The starting design is a nanobody modelled against Immunity protein 22 from Fibrobacter, with its three CDR loops and part of its framework resting on the target's strands.

Target sequence: MENDTFGGAILAWVKSAKAFLKVQAGTGDNLLEEDIREGFTDYCLWSTFRPESIDTDGELNMECLDSGMVLFRENCTPGEALESSYRQAFGKDFDRNDVIILMRGNDEQP

Starting nanobody: DVQLQESGGGLVQAGGSLRLSCAASGSTSGIFIWGWWRQAPGKEREFVARIIAKEVIELADSVKGRFTISIDSAENTLALQMNRLKPEDTAVYYCFAFSWGSYWGQGTQVTVSS

F32 and I33 in CDR1 cover target L11, F20, P51 and L102, while CDR2 meets target W13, F20, P51, I100 and L102. In CDR3, F96, F98 and W100 lie against target L11, I54, L60, M62 and M103, and S102 hydrogen-bonds to target E59 and L60. Framework W37 and W104 also touch target I54.

All structures and binding outcomes here are computed, and none has been measured. Each mutant is built from and compared with the reference, the best design so far. Residues are the nanobody's unless marked as the target's.

## Mutant 1

Is predicted binding stronger or weaker with I33->G and R50->K? Far weaker. Both original residues touch target P51, and I33 also meets target F20. The mutant cannot be placed reliably, perhaps partly because glycine leaves that nonpolar patch uncovered.

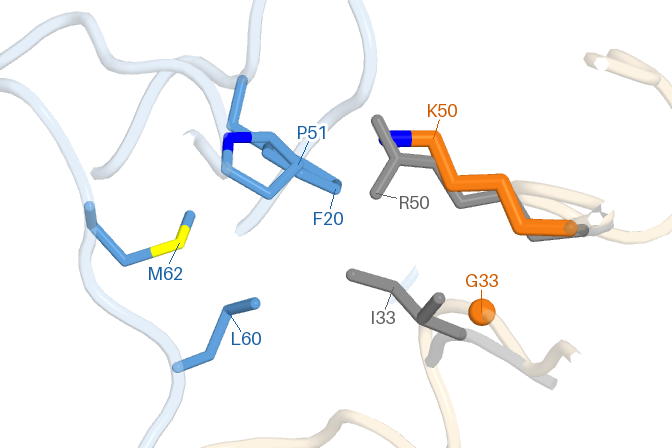
I33->G and R50->K near target F20 and P51, with old side chains gray, new ones orange and target residues blue. The close-ups each come from a single predicted structure, whose polar contacts are dashed; the discussion ignores those that don't recur across predictions.

## Mutant 2

True or false: E55->S, F98->V and S102->R change predicted binding very little. False; it deteriorates sharply, leaving no dependable structure. In the reference, E55 touches target I100, F98 covers target L60 and M62, and S102 bonds to target E59. Valine may be too short and arginine too bulky.

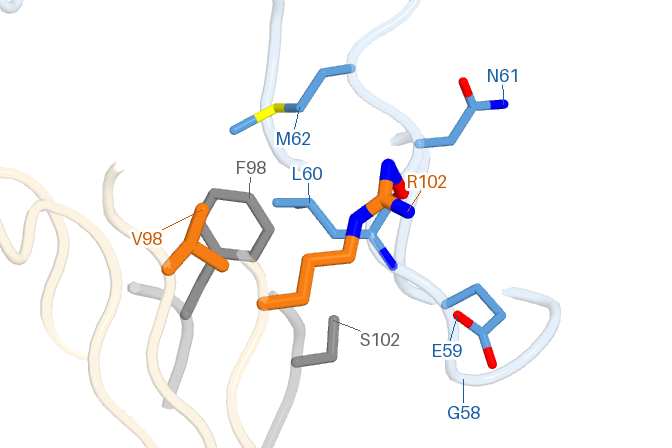
S102->R and F98->V near target E59, L60 and M62.

## Mutant 3

What happens to binding with F32->I and E55->P? It is predicted to fall steeply. F32 normally rests on target L11 and L102, and E55 on target I100. Proline might distort CDR2, but the new contacts are too uncertain to tell.

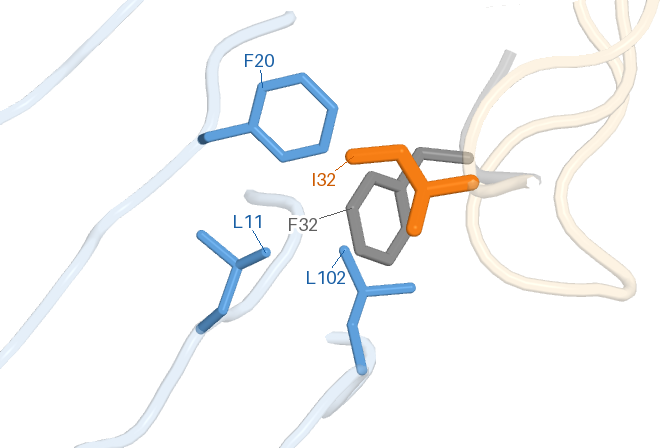
F32->I near target L11, F20 and L102.

## Mutant 4

Do A53->L and F98->A make modelled binding stronger or weaker? Much weaker, with no clear docking position. Alanine probably cannot cover target L60 and M62 as F98 does, and leucine may crowd A53's place against target I100 and L102.

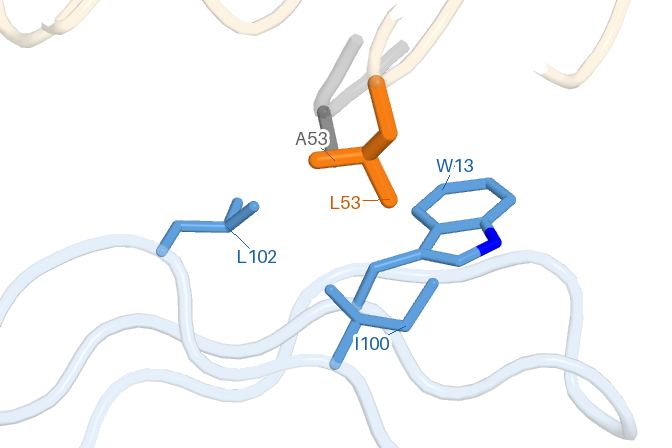
A53->L near target W13, I100 and L102.

## Mutant 5

True or false: I52->S and S102->V leave computed binding nearly unchanged. False; it worsens greatly, and placement becomes uncertain. The replacements remove a hydrophobic side chain lying on target W13 and F20 and a hydroxyl bonding to target E59 and the backbone of target L60. Either loss could matter.

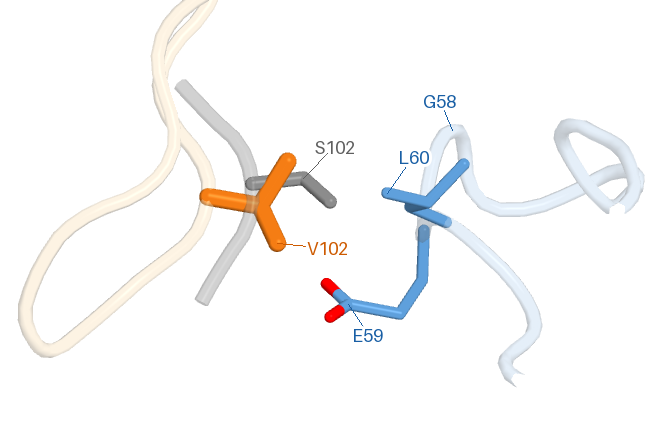
S102->V laid onto the reference's pose, near target G58, E59 and L60.

## Mutant 6

How does binding respond to F32->L and I33->N? A large drop is predicted, without a trustworthy structure. Leucine removes the ring touching target L11 and L102, and polar asparagine plausibly suits target F20 and P51 less than isoleucine does.

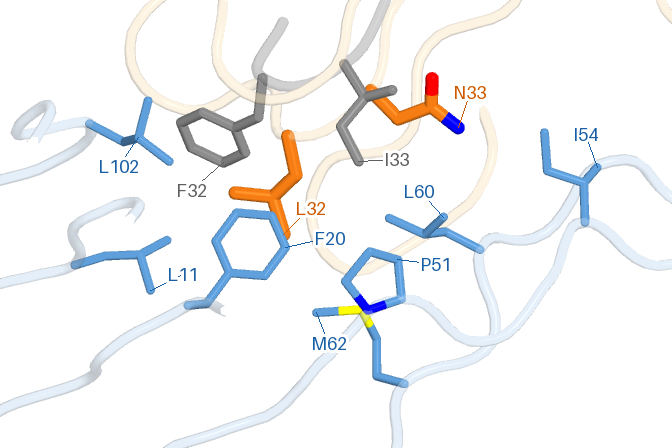
F32->L and I33->N near target L11, F20, P51 and L102.

## Mutant 7

Is expected binding stronger or weaker with A53->P and V56->Y? Stronger, and this becomes the reference. V56 only grazes target W13 and I100, whereas tyrosine lies against target W13 and K15. F32 also gains target M103, and I52 gains target L102. These gains may outweigh proline's fainter contact with target I100 and L102, and E55's loss of target I100.

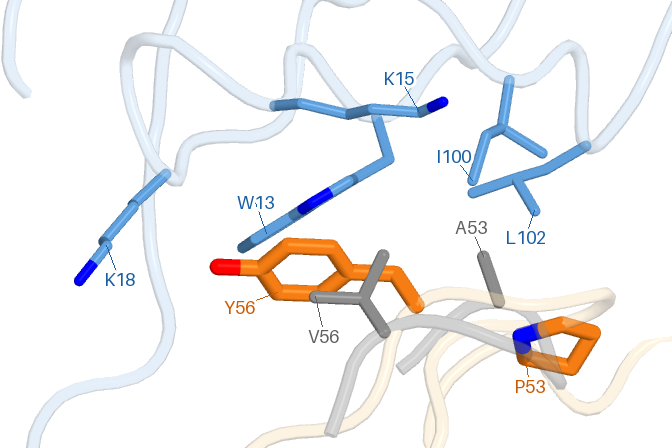
V56->Y and A53->P near target W13, K15, I100 and L102.

## Mutant 8

True or false: G30->N, Y56->T and S99->D hardly alter predicted binding. True, so the reference stays. Threonine gives up target K15 but hydrogen-bonds to target W13, while N30 and D99 make no lasting contact. E58 gains a salt bridge to target R50, which also nears the binder's own positive R50. Gains and losses may cancel.

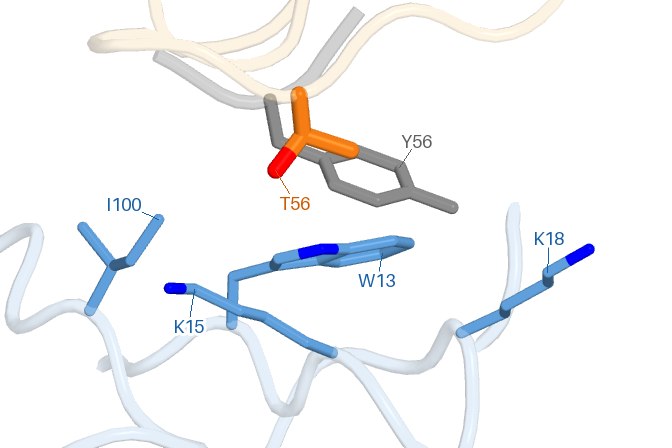
Y56->T near target W13 and K15.

## Mutant 9

What happens to binding with P53->V and S102->A? It is predicted to go down. Valine improves on proline's faint contacts, meeting target W13, I100 and L102, though I52 loses target L102. Alanine trades serine's hydrogen bonds to target E59 and L60 for simple contact with target G58, probably the larger cost.

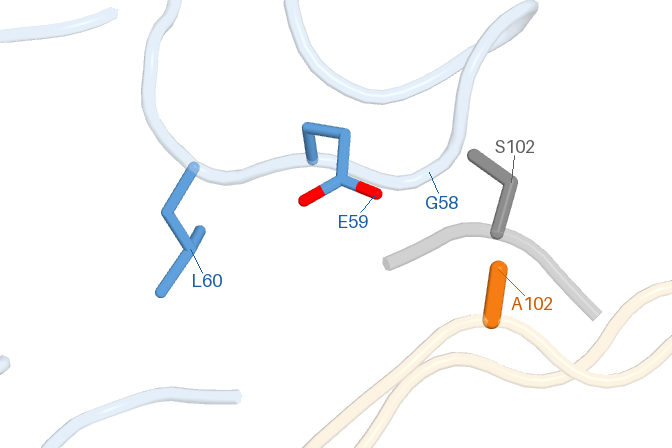
S102->A near target G58, E59 and L60.

## Mutant 10

Do F32->Y, R50->V and Y56->L give stronger or weaker computed binding? Far weaker. The original residues cover target L11, F20 and M103 (F32), target P51 (R50), and target W13 and K15 (Y56). With no credible arrangement for the mutant, the cause remains unclear.

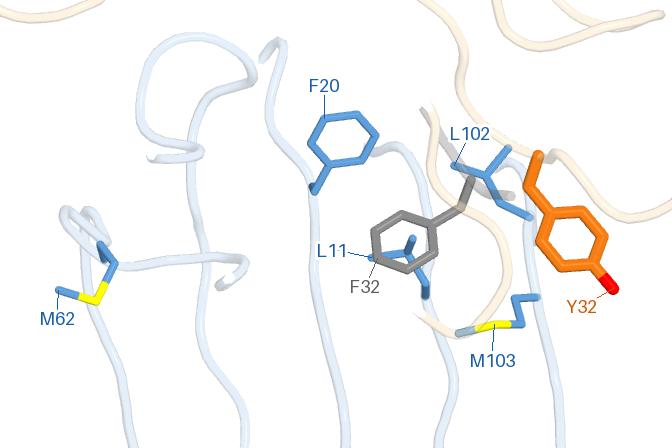
F32->Y near target L11, F20 and M103.

## Mutant 11

True or false: Y56->W and F96->K barely affect modelled binding. False; it deteriorates severely, and no reliable complex emerges. Lysine would bring a probably costly charge to F96's place against hydrophobic target I54 and L60. Tryptophan might also fit target W13 and K15 less well than tyrosine.

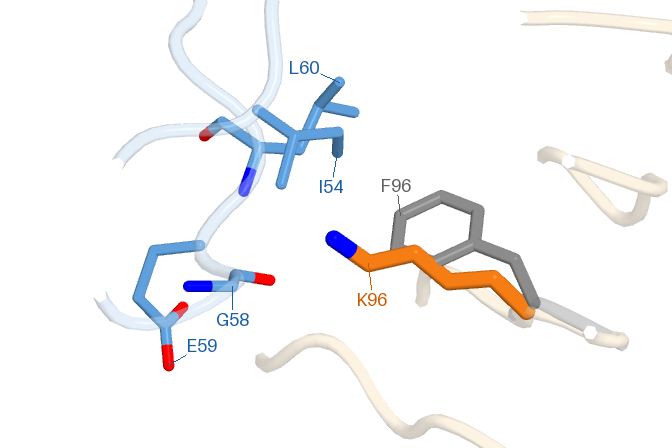
F96->K laid onto the reference's pose, near target I54 and L60.

## Mutant 12

Where does predicted binding go with F32->Q and F98->W? Down. Glutamine touches only target L102, giving up phenylalanine's contacts with target L11, F20 and M103. Tryptophan keeps those with target L60 and M62, so suspicion falls on glutamine, although neither replacement is tested alone.

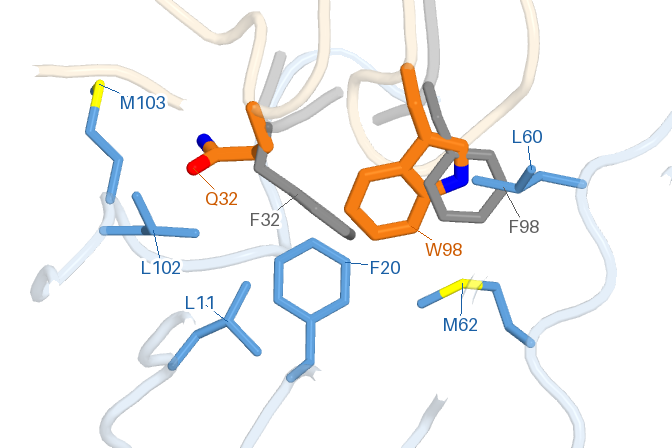
F32->Q and F98->W near target L11, F20, L60, M62 and L102.

## Mutant 13

Is predicted binding stronger or weaker with P53->F, Y56->I and W100->F? Much weaker, with no settled position. Smaller side chains may loosen Y56's contact with target W13 and K15, and W100's with target L11, M103 and Q109. Phenylalanine may be cramped where P53 skims target I100 and L102.

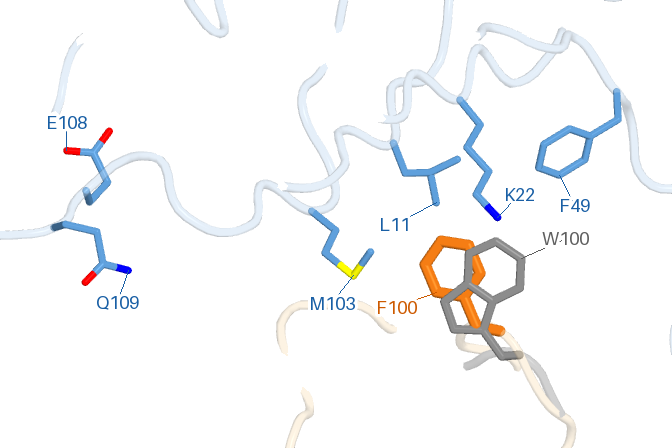
W100->F near target L11, M103 and Q109.

## Mutant 14

True or false: Y56->F, F96->Y and S102->R make little difference to expected binding. False; it falls heavily, and the fit is unresolved. A hydroxyl disappears beside target W13 and K15, and another appears beside nonpolar target I54 and L60. Arginine complements target E59 in charge but probably cannot reproduce serine's close hydrogen bonds.

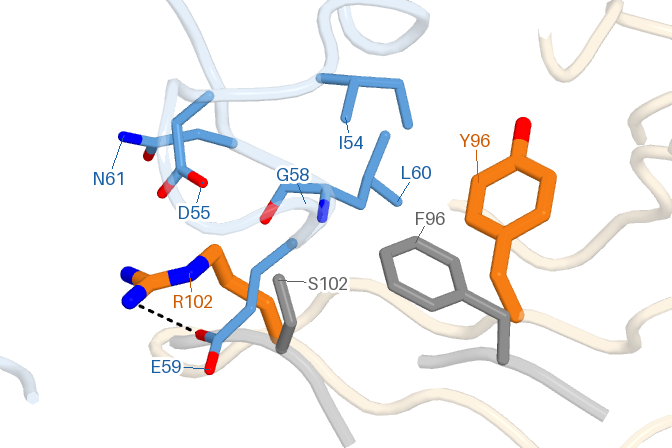
S102->R and F96->Y near target I54, E59 and L60.

## Mutant 15

What do P53->W and F98->L do to binding? They are predicted to lower it greatly, leaving no convincing complex. Tryptophan may be too large for proline's spot by target I100 and L102, and leucine offers target L60 and M62 less surface than phenylalanine.

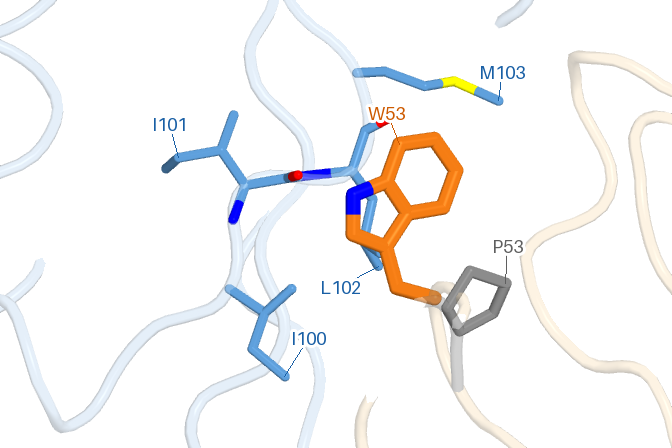
P53->W laid onto the reference's pose, near target I100 and L102.

## Mutant 16

Is modelled binding stronger or weaker with Y56->T, F98->W and G101->K? Stronger, and all three carry forward. W98 keeps target L60 and M62 and also reaches target F20. T56 exchanges contact with target K15 for a hydrogen bond to target W13, while K101, like glycine, only brushes target E59. The broader ring may help, but its share cannot be separated.

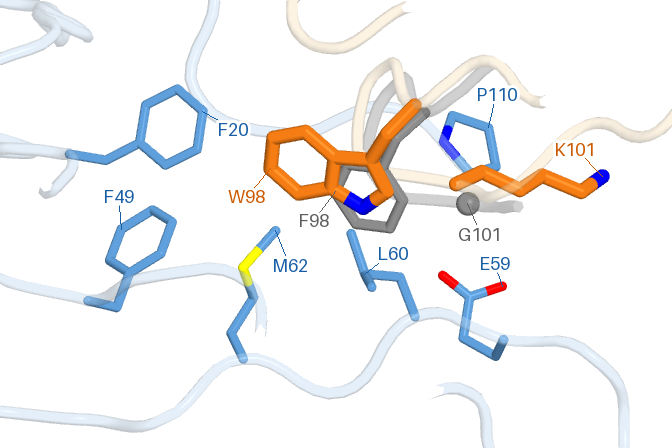
F98->W and G101->K near target F20, E59, L60 and M62.

## Mutant 17

True or false: F32->D and P53->A change predicted binding very little. False; it improves, making this the reference. Aspartate keeps target L102 but loses target L11, F20 and M103, and W98 loses target F20 too. However, alanine sits against target W13, I100 and L102, where proline makes scant contact. E55 reaches target K15, and E58 forms a salt bridge with target R50 despite the binder's R50 nearby. A better-seated CDR2 may repay the losses.

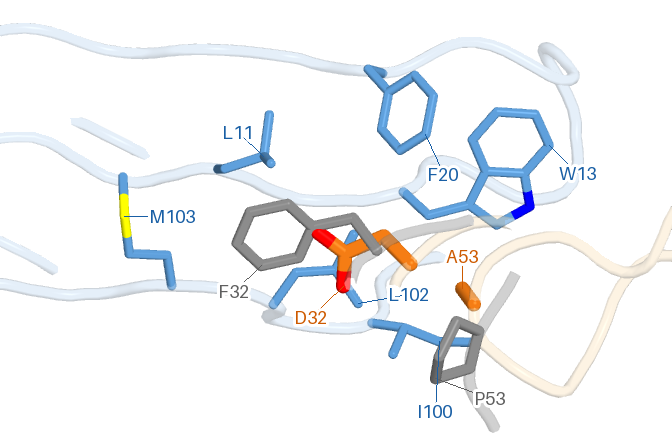
F32->D and P53->A near target L11, W13, F20, I100 and L102.

## Mutant 18

What happens to computed binding with D32->Y, R50->S and W98->V? It drops steeply, even though tyrosine adds contact with target L11 and F20. Serine loses target P51, valine loses target M62, W100 leaves target L11, and E58's salt bridge disappears. These losses apparently dominate.

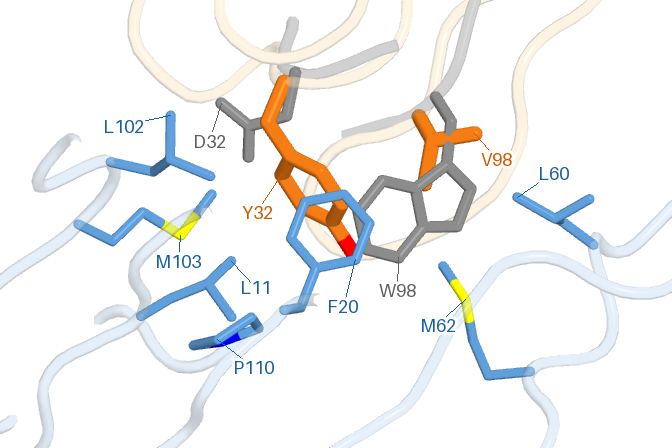
D32->Y and W98->V near target L11, F20, L60 and M62.

## Mutant 19

Do R50->I and E58->Y make predicted binding stronger or weaker? Far weaker, with no dependable placement. The binder loses arginine's contact with target P51 and glutamate's salt bridge to target R50. Relieving the repulsion between the two arginines seemingly does not compensate.

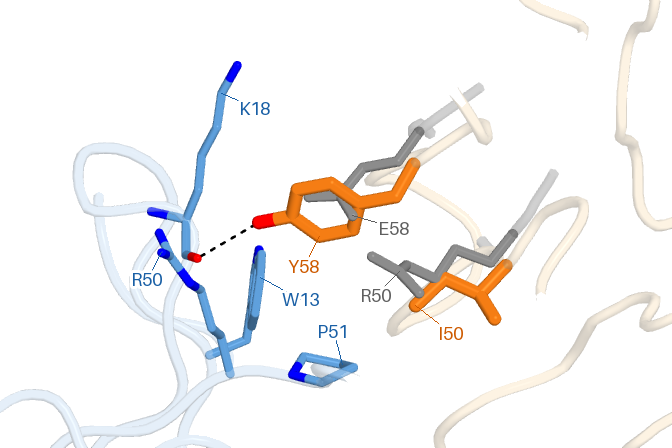
E58->Y and R50->I near target R50 and P51.

## The best design

Mutant 17 is the best overall and is predicted to bind far better than the start. It carries F32->D, V56->T, F98->W and G101->K, with position 53 back at alanine.

Final nanobody: DVQLQESGGGLVQAGGSLRLSCAASGSTSGIDIWGWWRQAPGKEREFVARIIAKETIELADSVKGRFTISIDSAENTLALQMNRLKPEDTAVYYCFAWSWKSYWGQGTQVTVSS

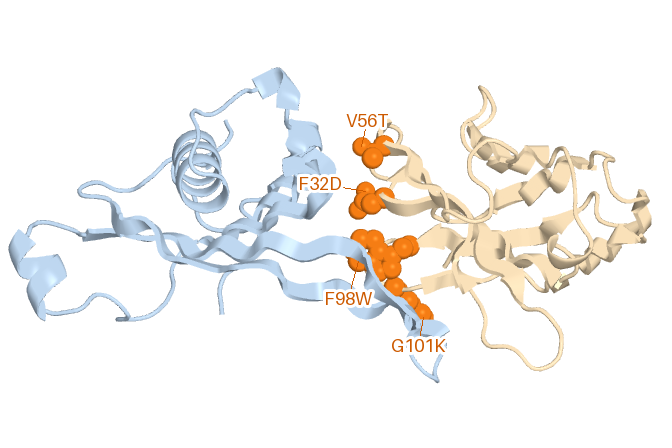
The final complex, with the target pale blue, the binder pale orange and the side chains that differ from the start as orange spheres.

The predictions favor broad hydrophobic cover of the target's strands: aromatic F96 and W98 around target L60 and M62, W100 on target L11, W37 and W104 on target I54, and aliphatic I33 and I52 around target F20. They also favor a small residue at 53, hydrogen bonds from S102 to target E59 and L60 and from T56 to target W13, and keeping R50 on target P51 with acidic E58 facing target R50. Position 32 need not be aromatic.

They disfavor shrinking 98, putting charge at 96, polar residues at 33 or 52, bulk at 53, and replacing R50 or S102. Because every mutant combines replacements, each of these preferences remains an inference.